Interviewer: The target is a protein from the GYD domain superfamily, and the binder is an antibody Fv, a heavy and a light variable domain. Here are the two sequences we start from.
Target: MGTYVILSTLTDEGRKTIKEKPSRILEVNKELEKMGVKVKEQYALLGPYDFVSIVDAKDNETIMKMSVELGSRGSVQLLTLAGLPVADFVKKIK
Starting antibody: VH: EVQLVESGGGLVQPGGSLRLSCEASEINSKNTYSNWVRQAPGKGLEWVSIILSFGYTDYADSVKGRFTISRDNSKNTMYLQMNSLRAEDTAVYYCARRPYPTGFQFWGQGTLVTVSS VL: QSVLTQPPSVSAAPGQKVTISCSGSSSNTGVLLISWYQQLPGTAPKLLIYDDDKRPSGIPDRFSGSKSGTSATLGITGLQTGDEADYYCGTLFTDDDGGVFGGGTKLTVL

Predicted starting complex, target first:
């Protein structure tokens, strides 16, 4: 199990979708869960990214497969960061 | 237009096993999910199982641990392996495909599974 | 096992309008985009509405969908005897299942 931070940028097609049906975001989150990517926290953002999502997944391969699937829709571009909860990081460093 | 044809239904005793097949006329389109949906006689529709891109699967709680969905992309065929069958599994079983972003747009004609002593 | 509730039956005369309701859970995570299906006797279901209010190609505009909060409605105007069928609302994903259907509504055209 790993923790990942995903920064998302909507494409023009993605913005059209969100304008028309914003609840699509919630449907996609449920779909990700079926792919093994559990969304723990999610925020809409101002600035160079449109969303940040904190997710848990089994491994890098799971995240890569999800990224190919979502990217192939042409709605979003993802920047993914592998991470560790700070409490766990502190334990590891000691 | 996708054509879906189910097969493999029949009469089986409780505790038995059966394997359903769903053959498609076209190879999977981008972002299309394959599903099994069942309907007991005189009852409503019940979602059973899904297979997502890259082989991820999920099941209704009522069939978890007993049913296994799989596919063979070289044959354009999806399968449902049904083990430890119960009387309440008696239903017409449909395969259905959902092309993103629609609902279940493509359906087969259904295959009847009867679980009876 | 469904979190979507439909009336068991509705009826109306030819040429009239009918609505069929579909009520979901109050949980925000349990309310997703709603589709509607028609099932004529002895046939597989047919998609009428997706994304709450969109019609696939080939569905006449006398079928309409709307949603407010956790409640969705299918509207059918200009009823025909050929509209006599079972109607299901559904969503693809829920908290507990990969998809869910309402219990179904039998439409009788009198």
């Amino acid at each position: 199990m790993g923790t990942y931070v995903i920064l998302s940028t909507l494409t023009d097609e993605g913005r059209k979708t969100i304008k028309e049906k914003p609840s699509r975001i919630l449907e996609v989150n449920k779909e990700l869960e079926k792919m093994g990517v559990k969304v723990k926290e999610q925020y809409a953002l101002l600035g160079p990214y449109d969303f940040v999502s904190i997710v848990d997944a089994k491994d890098n391969e799971t995240i890569m497969k999800m990224s190919v699937e979502l990217g192939s829709r042409g709605s979003v571009q993802l920047l993914t960061l592998a991470g560790l909860p700070v409490a766990d990081f502190v334990k590891k460093i000691k | 237009e996708v054509q879906l044809v189910e097969s493999g239904g029949g009469l089986v005793q409780p505790g038995g096993s059966l394997r359903l097949s769903c053959e498609a006329s076209e190879i999977n389109s981008k972002n299309t999910y394959s599903n099994w949906v069942r309907q007991a006689p005189g009852k409503g529709l019940e979602w059973v199982s899904i297979i997502l891109s890259f082989g991820y699967t999920d099941y209704a709680d009522s069939v978890k641990g007993r049913f296994t969905i799989s596919r063979d992309n070289s044959k354009n065929t999806m399968y449902l392996q049904m083990n430890s069958l119960r009387a309440e599994d008696t239903a017409v079983y449909y395969c259905a495909r959902r092309p993103y972003p629609t609902g279940f747009q493509f359906w087969g004609q259904g295959t009847l599974v009867t679980v009876s002593s | 096992q469904s979190v979507l509730t439909q009336p068991p039956s509705v009826s109306a005369a030819p040429g009239q309008k009918v609505t069929i309701s579909c009520s979901g859970s109050s949980s925000n995570t349990g309310v997703l985009l709603i589709s509607w299906y028609q099932q004529l006797p002895g046939t597989a279901p047919k998609l009428l509405i997706y994304d709450d209010d969109k019609r696939p190609s080939g569905i006449p505009d006398r079928f309409s969908g709307s949603k407010s909060g956790t409640s969705a409605t299918l509207g059918i105007t200009g009823l025909q005897t050929g509209d006599e069928a079972d109607y299901y609302c559904g969503t693809l994903f829920t908290d507990d299942d990969g998809g869910v259907f309402g219990g179904g509504t039998k439409l009788t055209v009198l």

Designer: Every structure and outcome we discuss is a model's prediction, not a laboratory result, so whether any of these antibodies really binds is unknown. Residues are numbered sequentially along each chain, not by an antibody scheme.

Interviewer: What does the site look like?

Designer: It is mostly helical and densely charged. Acidic E20, E27, E31 and E69 sit among basic K21, R24, K30, K34, K65 and R73, with greasy L26, M35 and V68 between them. In the starting model, the heavy chain covers the stretch around E31, K34, M35, K65, E69 and R73. The light chain covers E20 through K34. Each variant changes one or two residues of the best design so far, which I call the baseline.

Interviewer: The first variant carries two swaps in CDR-H3, heavy R98Q and heavy Y100G. How does it fare?

Designer: Computed binding goes down, so the starting design stays the baseline. There, heavy R98 forms a salt bridge with target E27, though it also sits near the like-charged R24, and heavy Y100 packs against target R73. The model places neither new side chain reliably. Glycine has no side chain to lay against R73, which probably hurts, but the pair can't be separated here.

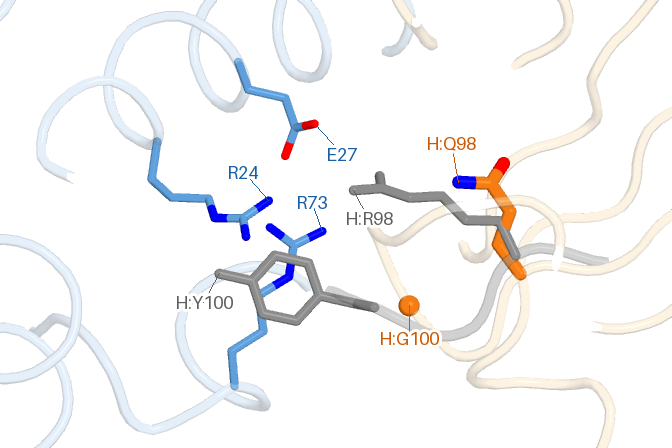
Heavy R98Q and heavy Y100G laid onto the earlier design's pose, near target R24, E27 and R73, with old side chains gray, new ones orange and target residues blue. Dashes in these pictures mark polar contacts in a single prediction; only those that persist from model to model count as bonds in the text.

Interviewer: In CDR-L3, light D97L trades an acid for a greasy residue. What happens?

Designer: The modelled interface deteriorates, and the baseline is unchanged. Light D97 has no steady contact with the target to begin with, and L97 has no dependable placement. The contacts therefore don't explain the loss.

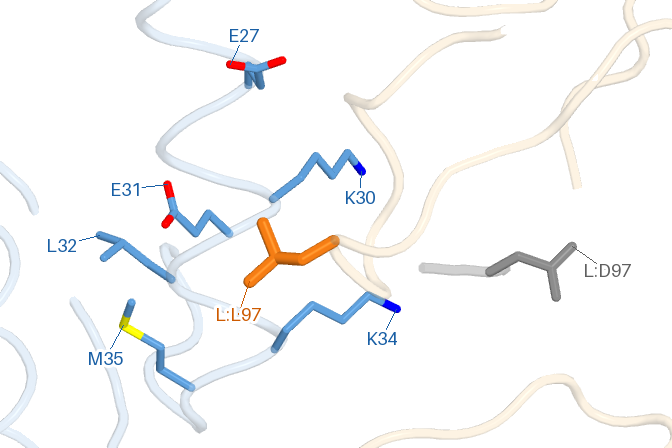
Light D97L laid onto the earlier design's pose, with target E27, K30, E31, L32, K34 and M35 drawn.

Interviewer: Another pair, both in the heavy chain: Y56F in CDR-H2 and Y100G in CDR-H3. Does removing a hydroxyl at 56 and a whole side chain at 100 matter?

Designer: Together they are computed to be unfavorable, and neither is kept. Heavy Y56 packs on target M35 in the baseline, and Y100 on target R73; both replacements are poorly defined in the model. Phenylalanine is still aromatic and greasy, so the emptied position 100 is the likelier culprit, but this variant alone can't show that.

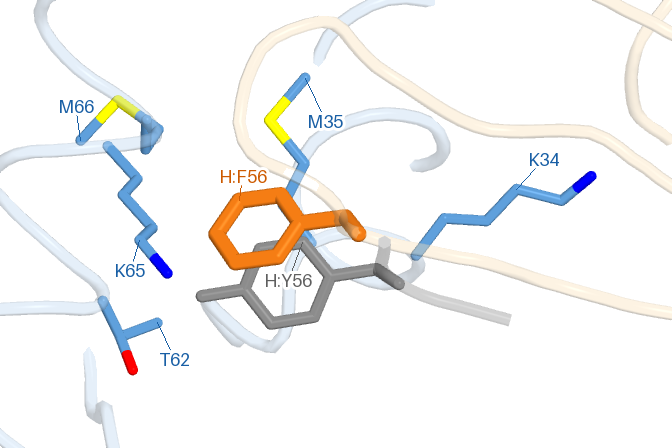
Heavy Y56F beside target K34, M35, T62, K65 and M66.

Interviewer: Now one swap per chain, heavy Y33R in CDR-H1 and light N28M in CDR-L1. What is predicted?

Designer: The pair is expected to reduce affinity, so the baseline stands. Heavy Y33 hydrogen-bonds to target E31 and R73 and packs on E31, while light N28 touches nothing steadily. Neither replacement settles into a reliable position. An arginine at 33 brings a positive charge close to target R73, a plausible cost, although acidic residues are nearby too and the light-chain swap can't be ruled out.

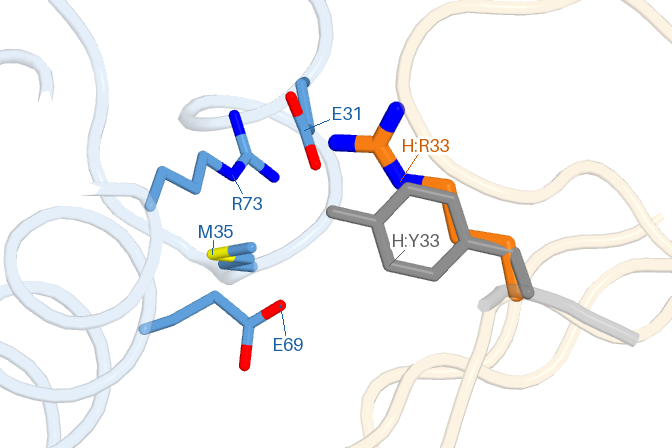
Heavy Y33R laid onto the earlier design's pose, near target E31, M35, E69 and R73.

Interviewer: Light T29I, also in CDR-L1, is tested alone. Which way does it go?

Designer: Neither way: computed binding is about level, and the swap isn't carried forward. Position 29 makes no steady target contact as threonine or as isoleucine, which fits the flat result. The salt bridge from heavy R98 to target E27 does disappear in this model, without a clear penalty.

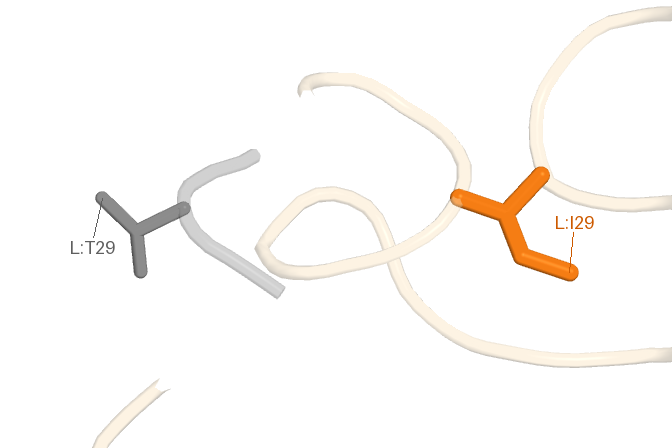
Light T29I, with the old binder laid onto the new pose and no target residue close enough to be drawn.

Interviewer: Light D51R reverses a charge in CDR-L2. What does that do?

Designer: Computed binding goes down, and D51 stays. In the baseline its side chain forms a salt bridge with target R24, and its backbone hydrogen-bonds to target K21. The model finds no dependable position for R51. Arginine would set positive charge against positive charge here, which likely explains the drop.

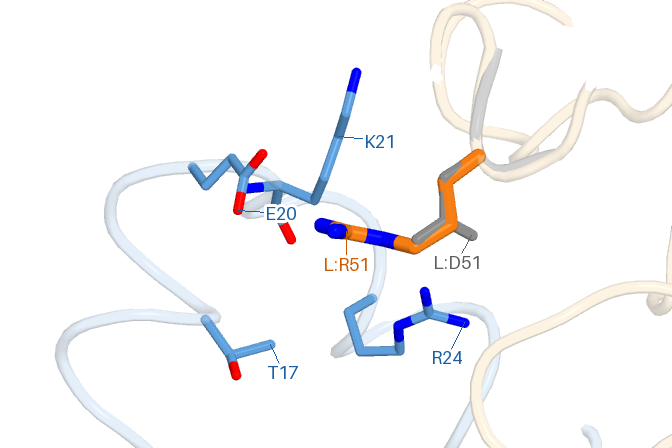
Light D51R laid onto the earlier design's pose, with target T17, E20, K21 and R24 drawn.

Interviewer: And light D51T, which is neutral and smaller?

Designer: This too is computed to be unfavorable, so the baseline keeps its aspartate. T51 isn't placed reliably either. Threonine doesn't repel R24 as arginine would, but it can't form the salt bridge. Both results fit the idea that this position needs a negative charge.

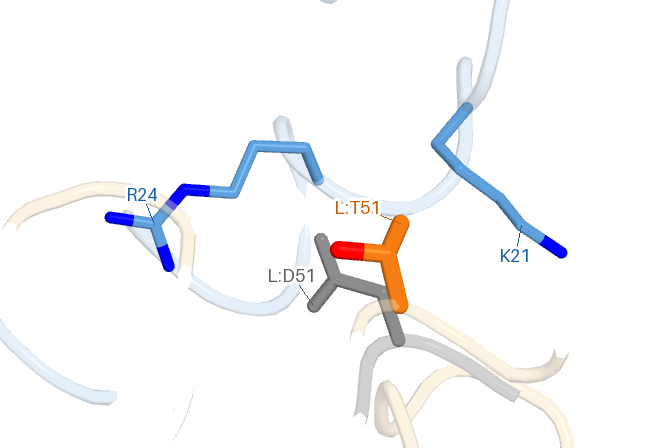
Light D51T near target K21 and R24.

Interviewer: Back in CDR-L1, light V31Q replaces a greasy side chain with a polar one. What is the effect?

Designer: The modelled interface improves by a wide margin, and V31Q joins the baseline. V31 has no steady target contact; Q31 lightly touches target S23 and L26. Elsewhere, the side chain of heavy Y56 now hydrogen-bonds to the backbone of target M35, and light L33 packs on target K21. A polar glutamine plausibly suits the neighborhood of S23 better than valine does, but such slight direct contact only partly accounts for so large a gain.

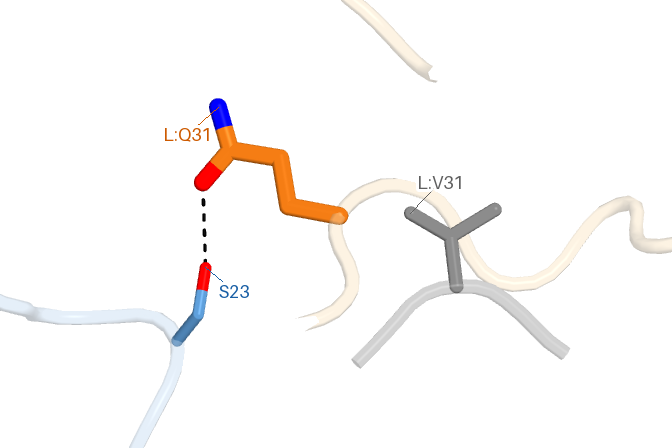
Light V31Q beside target S23, with the old binder laid onto the new pose.

Interviewer: With Q31 in place, heavy Y56M goes into CDR-H2. Does losing the tyrosine help or hurt?

Designer: It is expected to enhance affinity, and M56 is carried forward. The tyrosine packs on target M35 and K65 and hydrogen-bonds to the backbone of M35. Methionine gives up that bond and the K65 contact, keeping only the packing on M35. Light D95 also gains packing on target K30, while light D51 now sits near the like-charged E27. A greasy side chain against M35 seems to be enough here, though the contact list alone wouldn't predict a gain.

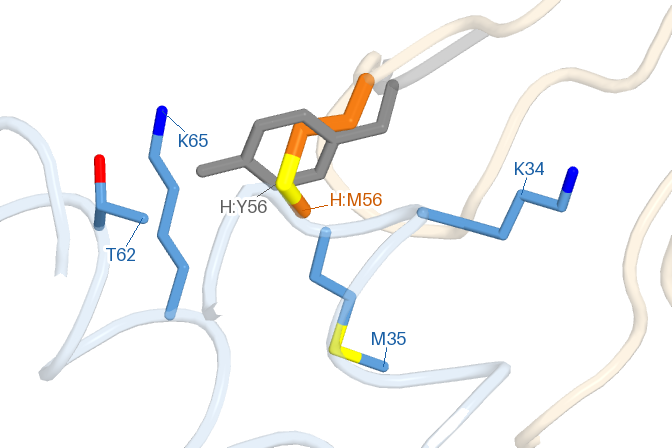
Heavy Y56M against target K34, M35, T62 and K65.

Interviewer: Two heavy-chain positions change to phenylalanine next, Y33F in CDR-H1 and D58F in CDR-H2. What comes out?

Designer: Computed binding goes down sharply, and the baseline holds. Y33 now hydrogen-bonds to target E31, E69 and R73, and D58 forms a salt bridge with target K34. Neither phenylalanine is placed with any certainty. One swap removes a hydroxyl among charged residues and the other removes a charge facing K34. Either could be costly, and the variant doesn't say which matters more.

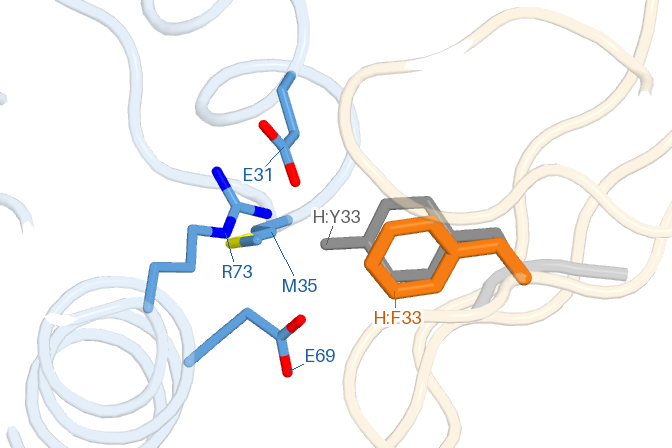
Heavy Y33F laid onto the earlier design's pose, with target E31, M35, E69 and R73 drawn.

Interviewer: Light F93I, in CDR-L3, swaps an aromatic ring for a branched aliphatic chain. How does it do?

Designer: The modelled interface deteriorates badly, so F93 stays. The phenylalanine packs on target E27, K30, E31 and K34; isoleucine keeps all of those except E27. The effect spreads, with heavy Y33 no longer packing on E31 and light D95 leaving K30. Isoleucine is smaller and has no ring, so it probably covers this stretch less well.

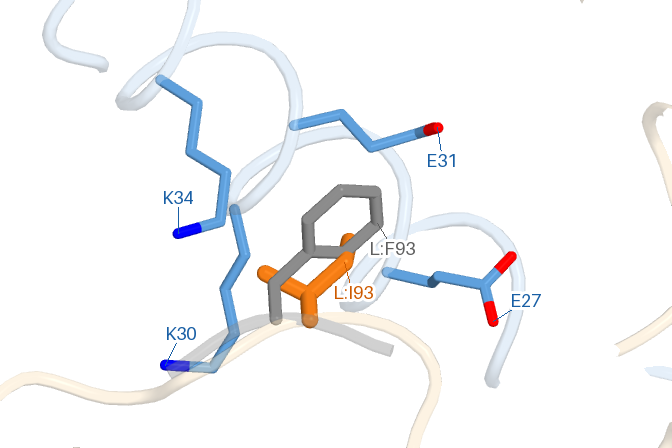
Light F93I over target E27, K30, E31 and K34.

Interviewer: A double glycine variant follows, heavy N31G in CDR-H1 with heavy Y100G in CDR-H3. What is the verdict?

Designer: It is computed to be strongly unfavorable, and nothing is kept. N31 hydrogen-bonds to target S72; Y100 hydrogen-bonds to target R24 and packs on R73. Glycine has no side chain to do either job, and the model places neither one firmly. Y100G has now been in three losing variants, always with a partner, so the suspicion grows without being proved.

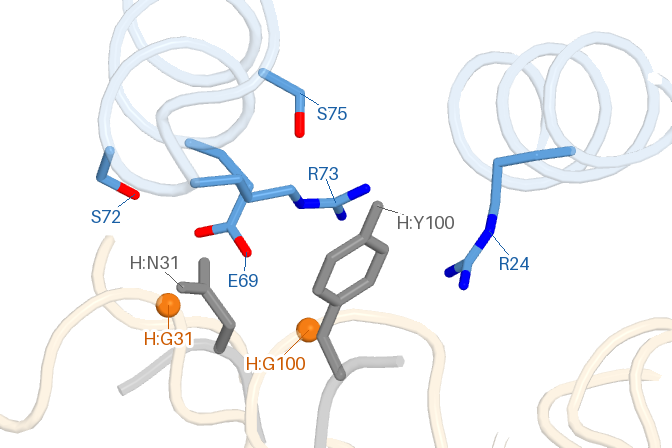
Heavy N31G and heavy Y100G near target R24, E69, S72, R73 and S75.

Interviewer: One swap in each chain again: heavy L52M in CDR-H2 and light L92K in CDR-L3. Where does that leave us?

Designer: Computed binding goes up, and both swaps enter the baseline. M52 packs on target K34 and M35 exactly as the leucine does. L92 only grazes target E27, whereas K92 packs on it and forms a salt bridge, despite sitting near like-charged R24. Around them, heavy F54 gains E69, heavy M56 gains K65 and light L32 gains L26, while light D95 loses its packing and salt bridge with K30. The new opposite-charge pairing at E27 is the clearer reason, but the credit remains shared.

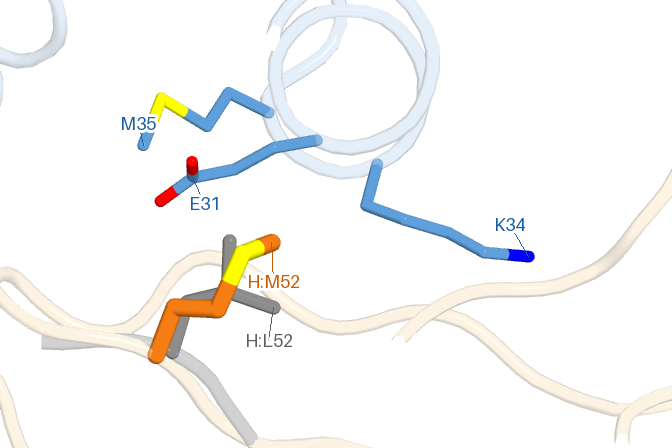
Heavy L52M against target E31, K34 and M35.

Interviewer: Heavy Y33T is now paired with light F93Y. What do the predictions say?

Designer: The pair is expected to reduce affinity greatly, and the baseline is untouched. Y33 still bonds to target E31, E69 and R73, and F93 packs on target E27, K30 and E31. Neither new side chain has a trustworthy placement. Threonine is much smaller than tyrosine and lacks its ring, so it probably can't span the same contacts. The share owed to F93Y is unknown.

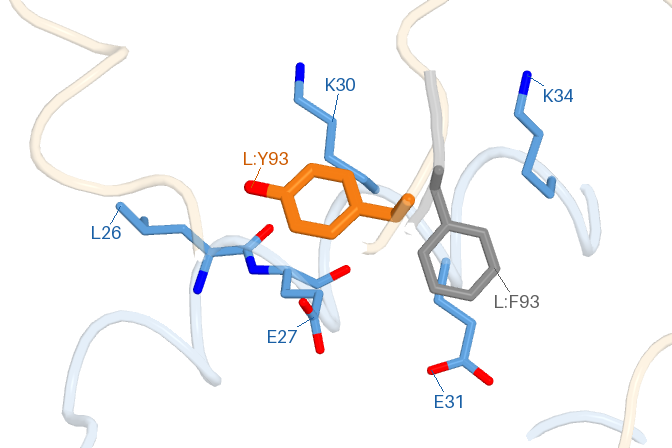
Light F93Y laid onto the earlier design's pose, with target L26, E27, K30, E31 and K34 drawn.

Interviewer: Heavy Y33R returns, this time alongside light D51N. Does the new setting change anything?

Designer: The modelled interface deteriorates severely, so both original residues remain. Heavy R33 and light N51 are each left without a dependable position. Asparagine is close to aspartate in size but neutral, so the salt bridge with target R24 is probably lost. Y33R has now lost in two different pairings, though never on its own.

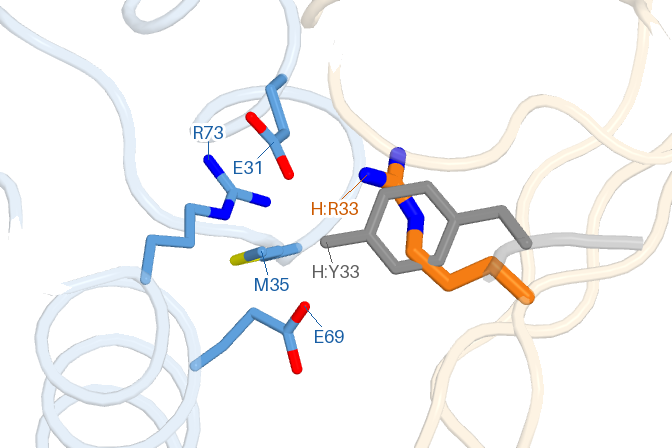
Heavy Y33R laid onto the earlier design's pose, near target E31, M35, E69 and R73.

Interviewer: Two neighbors in CDR-L3 change together, light K92R and light D96W. What is the result?

Designer: Computed binding falls a long way, and the baseline keeps K92 and D96. R92 reproduces the lysine's contacts, including the salt bridge with target E27 and the closeness to R24. At 96, the aspartate's salt bridge with target K30 gives way to a light touch from tryptophan. Contacts also fade at heavy F54, heavy D58 and light L32. The lost negative charge at 96 looks the likelier cause, although the swaps aren't tested apart.

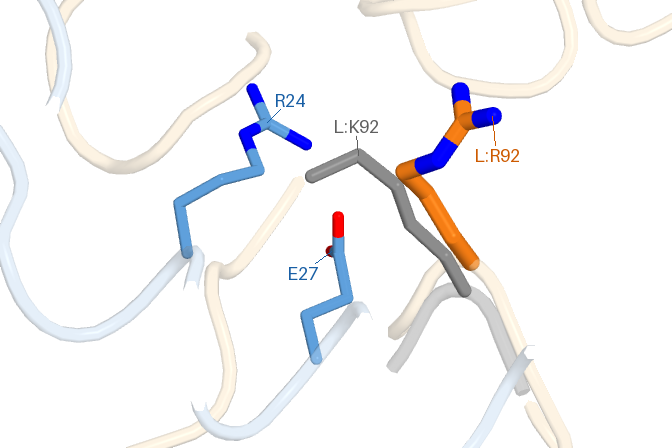
Light K92R beside target R24 and E27.

Interviewer: Light T94Y puts a large aromatic side chain into CDR-L3. Does it pay off?

Designer: No, it is computed to be unfavorable, and T94 stays. The threonine hydrogen-bonds to target K34 and packs on it; the tyrosine only skims K30 and K34. Light D95 picks up a salt bridge with K30, but light D96 loses its own, heavy M56 leaves K65 and light F93 leaves E27. The extra bulk probably disturbs a spot that a small side chain fills well.

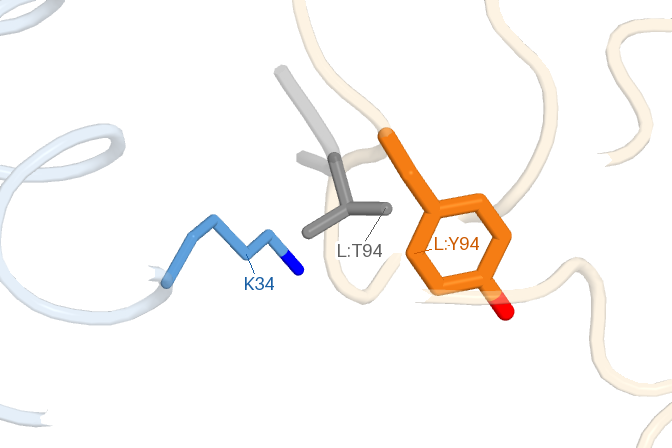
Light T94Y near target K34.

Interviewer: Heavy M56F in CDR-H2 is combined with heavy R98Q in CDR-H3. How does this variant compare?

Designer: The modelled interface improves, and both swaps are adopted. M56 packs on target M35 and K65; F56 covers those and adds T62, probably because its ring offers a broad greasy surface. R98 by now only brushes target E31, and Q98 makes no steady contact, so little is given up there. Both residues appeared earlier in losing variants, each time beside Y100G. Here Y100 is intact.

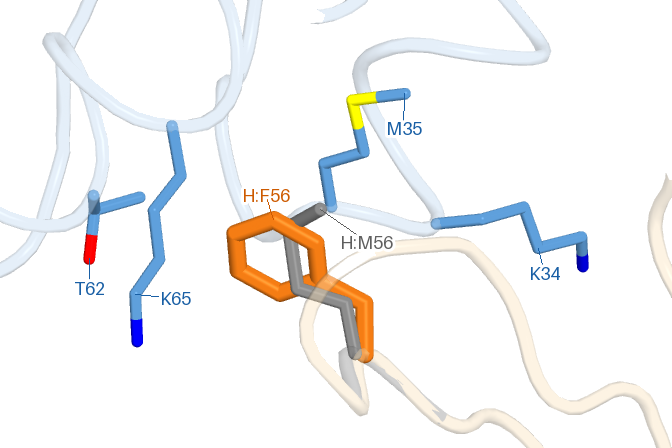
Heavy M56F over target K34, M35, T62 and K65.

Interviewer: Which design is the overall best, then?

Designer: This last one. It carries heavy L52M, Y56F and R98Q with light V31Q and L92K, and its computed binding is far better than the starting design's.
Final antibody: VH: EVQLVESGGGLVQPGGSLRLSCEASEINSKNTYSNWVRQAPGKGLEWVSIIMSFGFTDYADSVKGRFTISRDNSKNTMYLQMNSLRAEDTAVYYCARQPYPTGFQFWGQGTLVTVSS VL: QSVLTQPPSVSAAPGQKVTISCSGSSSNTGQLLISWYQQLPGTAPKLLIYDDDKRPSGIPDRFSGSKSGTSATLGITGLQTGDEADYYCGTKFTDDDGGVFGGGTKLTVL

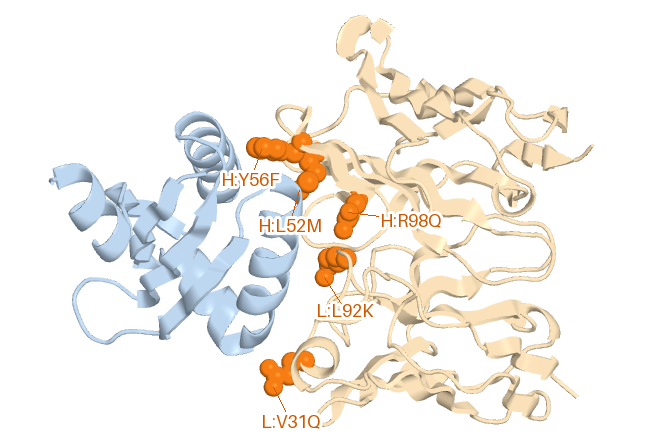
The whole final complex, target pale blue and binder pale orange, with the side chains that differ from the start as orange spheres.

Interviewer: So what does this target want from a binder?

Designer: The predictions favor matching its charges one by one and covering the greasy patches between them. On the light chain, position 51 wants a negative charge facing target R24: arginine and threonine each fail alone, and asparagine fails in a pair. D53, D96 and K54 also meet opposite charges, at K21, K30 and E20. Of these only D96 is tested, in a losing pair. Lysine at 92 suits E27, within a winning pair.

Light 93 favors phenylalanine; isoleucine is clearly worse, and tyrosine is tried only in a losing pair. Position 94 favors a small threonine over tyrosine. Glutamine at 31 brings the largest single gain, more than its contacts explain.

On the heavy chain, Y33 looks central, bonding to E31, E69 and R73. Arginine, phenylalanine and threonine all lose there, but always with a partner swap. D58 facing K34 and N31 facing S72 are best left alone, with the same caution. Position 56 wants a greasy side chain over M35: methionine beats tyrosine alone, and phenylalanine then wins alongside R98Q. Methionine at 52 is compatible with the same patch.

What to avoid is removing Y100, since glycine there features in three losing variants, and putting neutral or like-charged residues where a salt bridge already holds. Distance from the target is no guarantee of safety either: light T29I changes little, yet D97L hurts without any contact to explain it.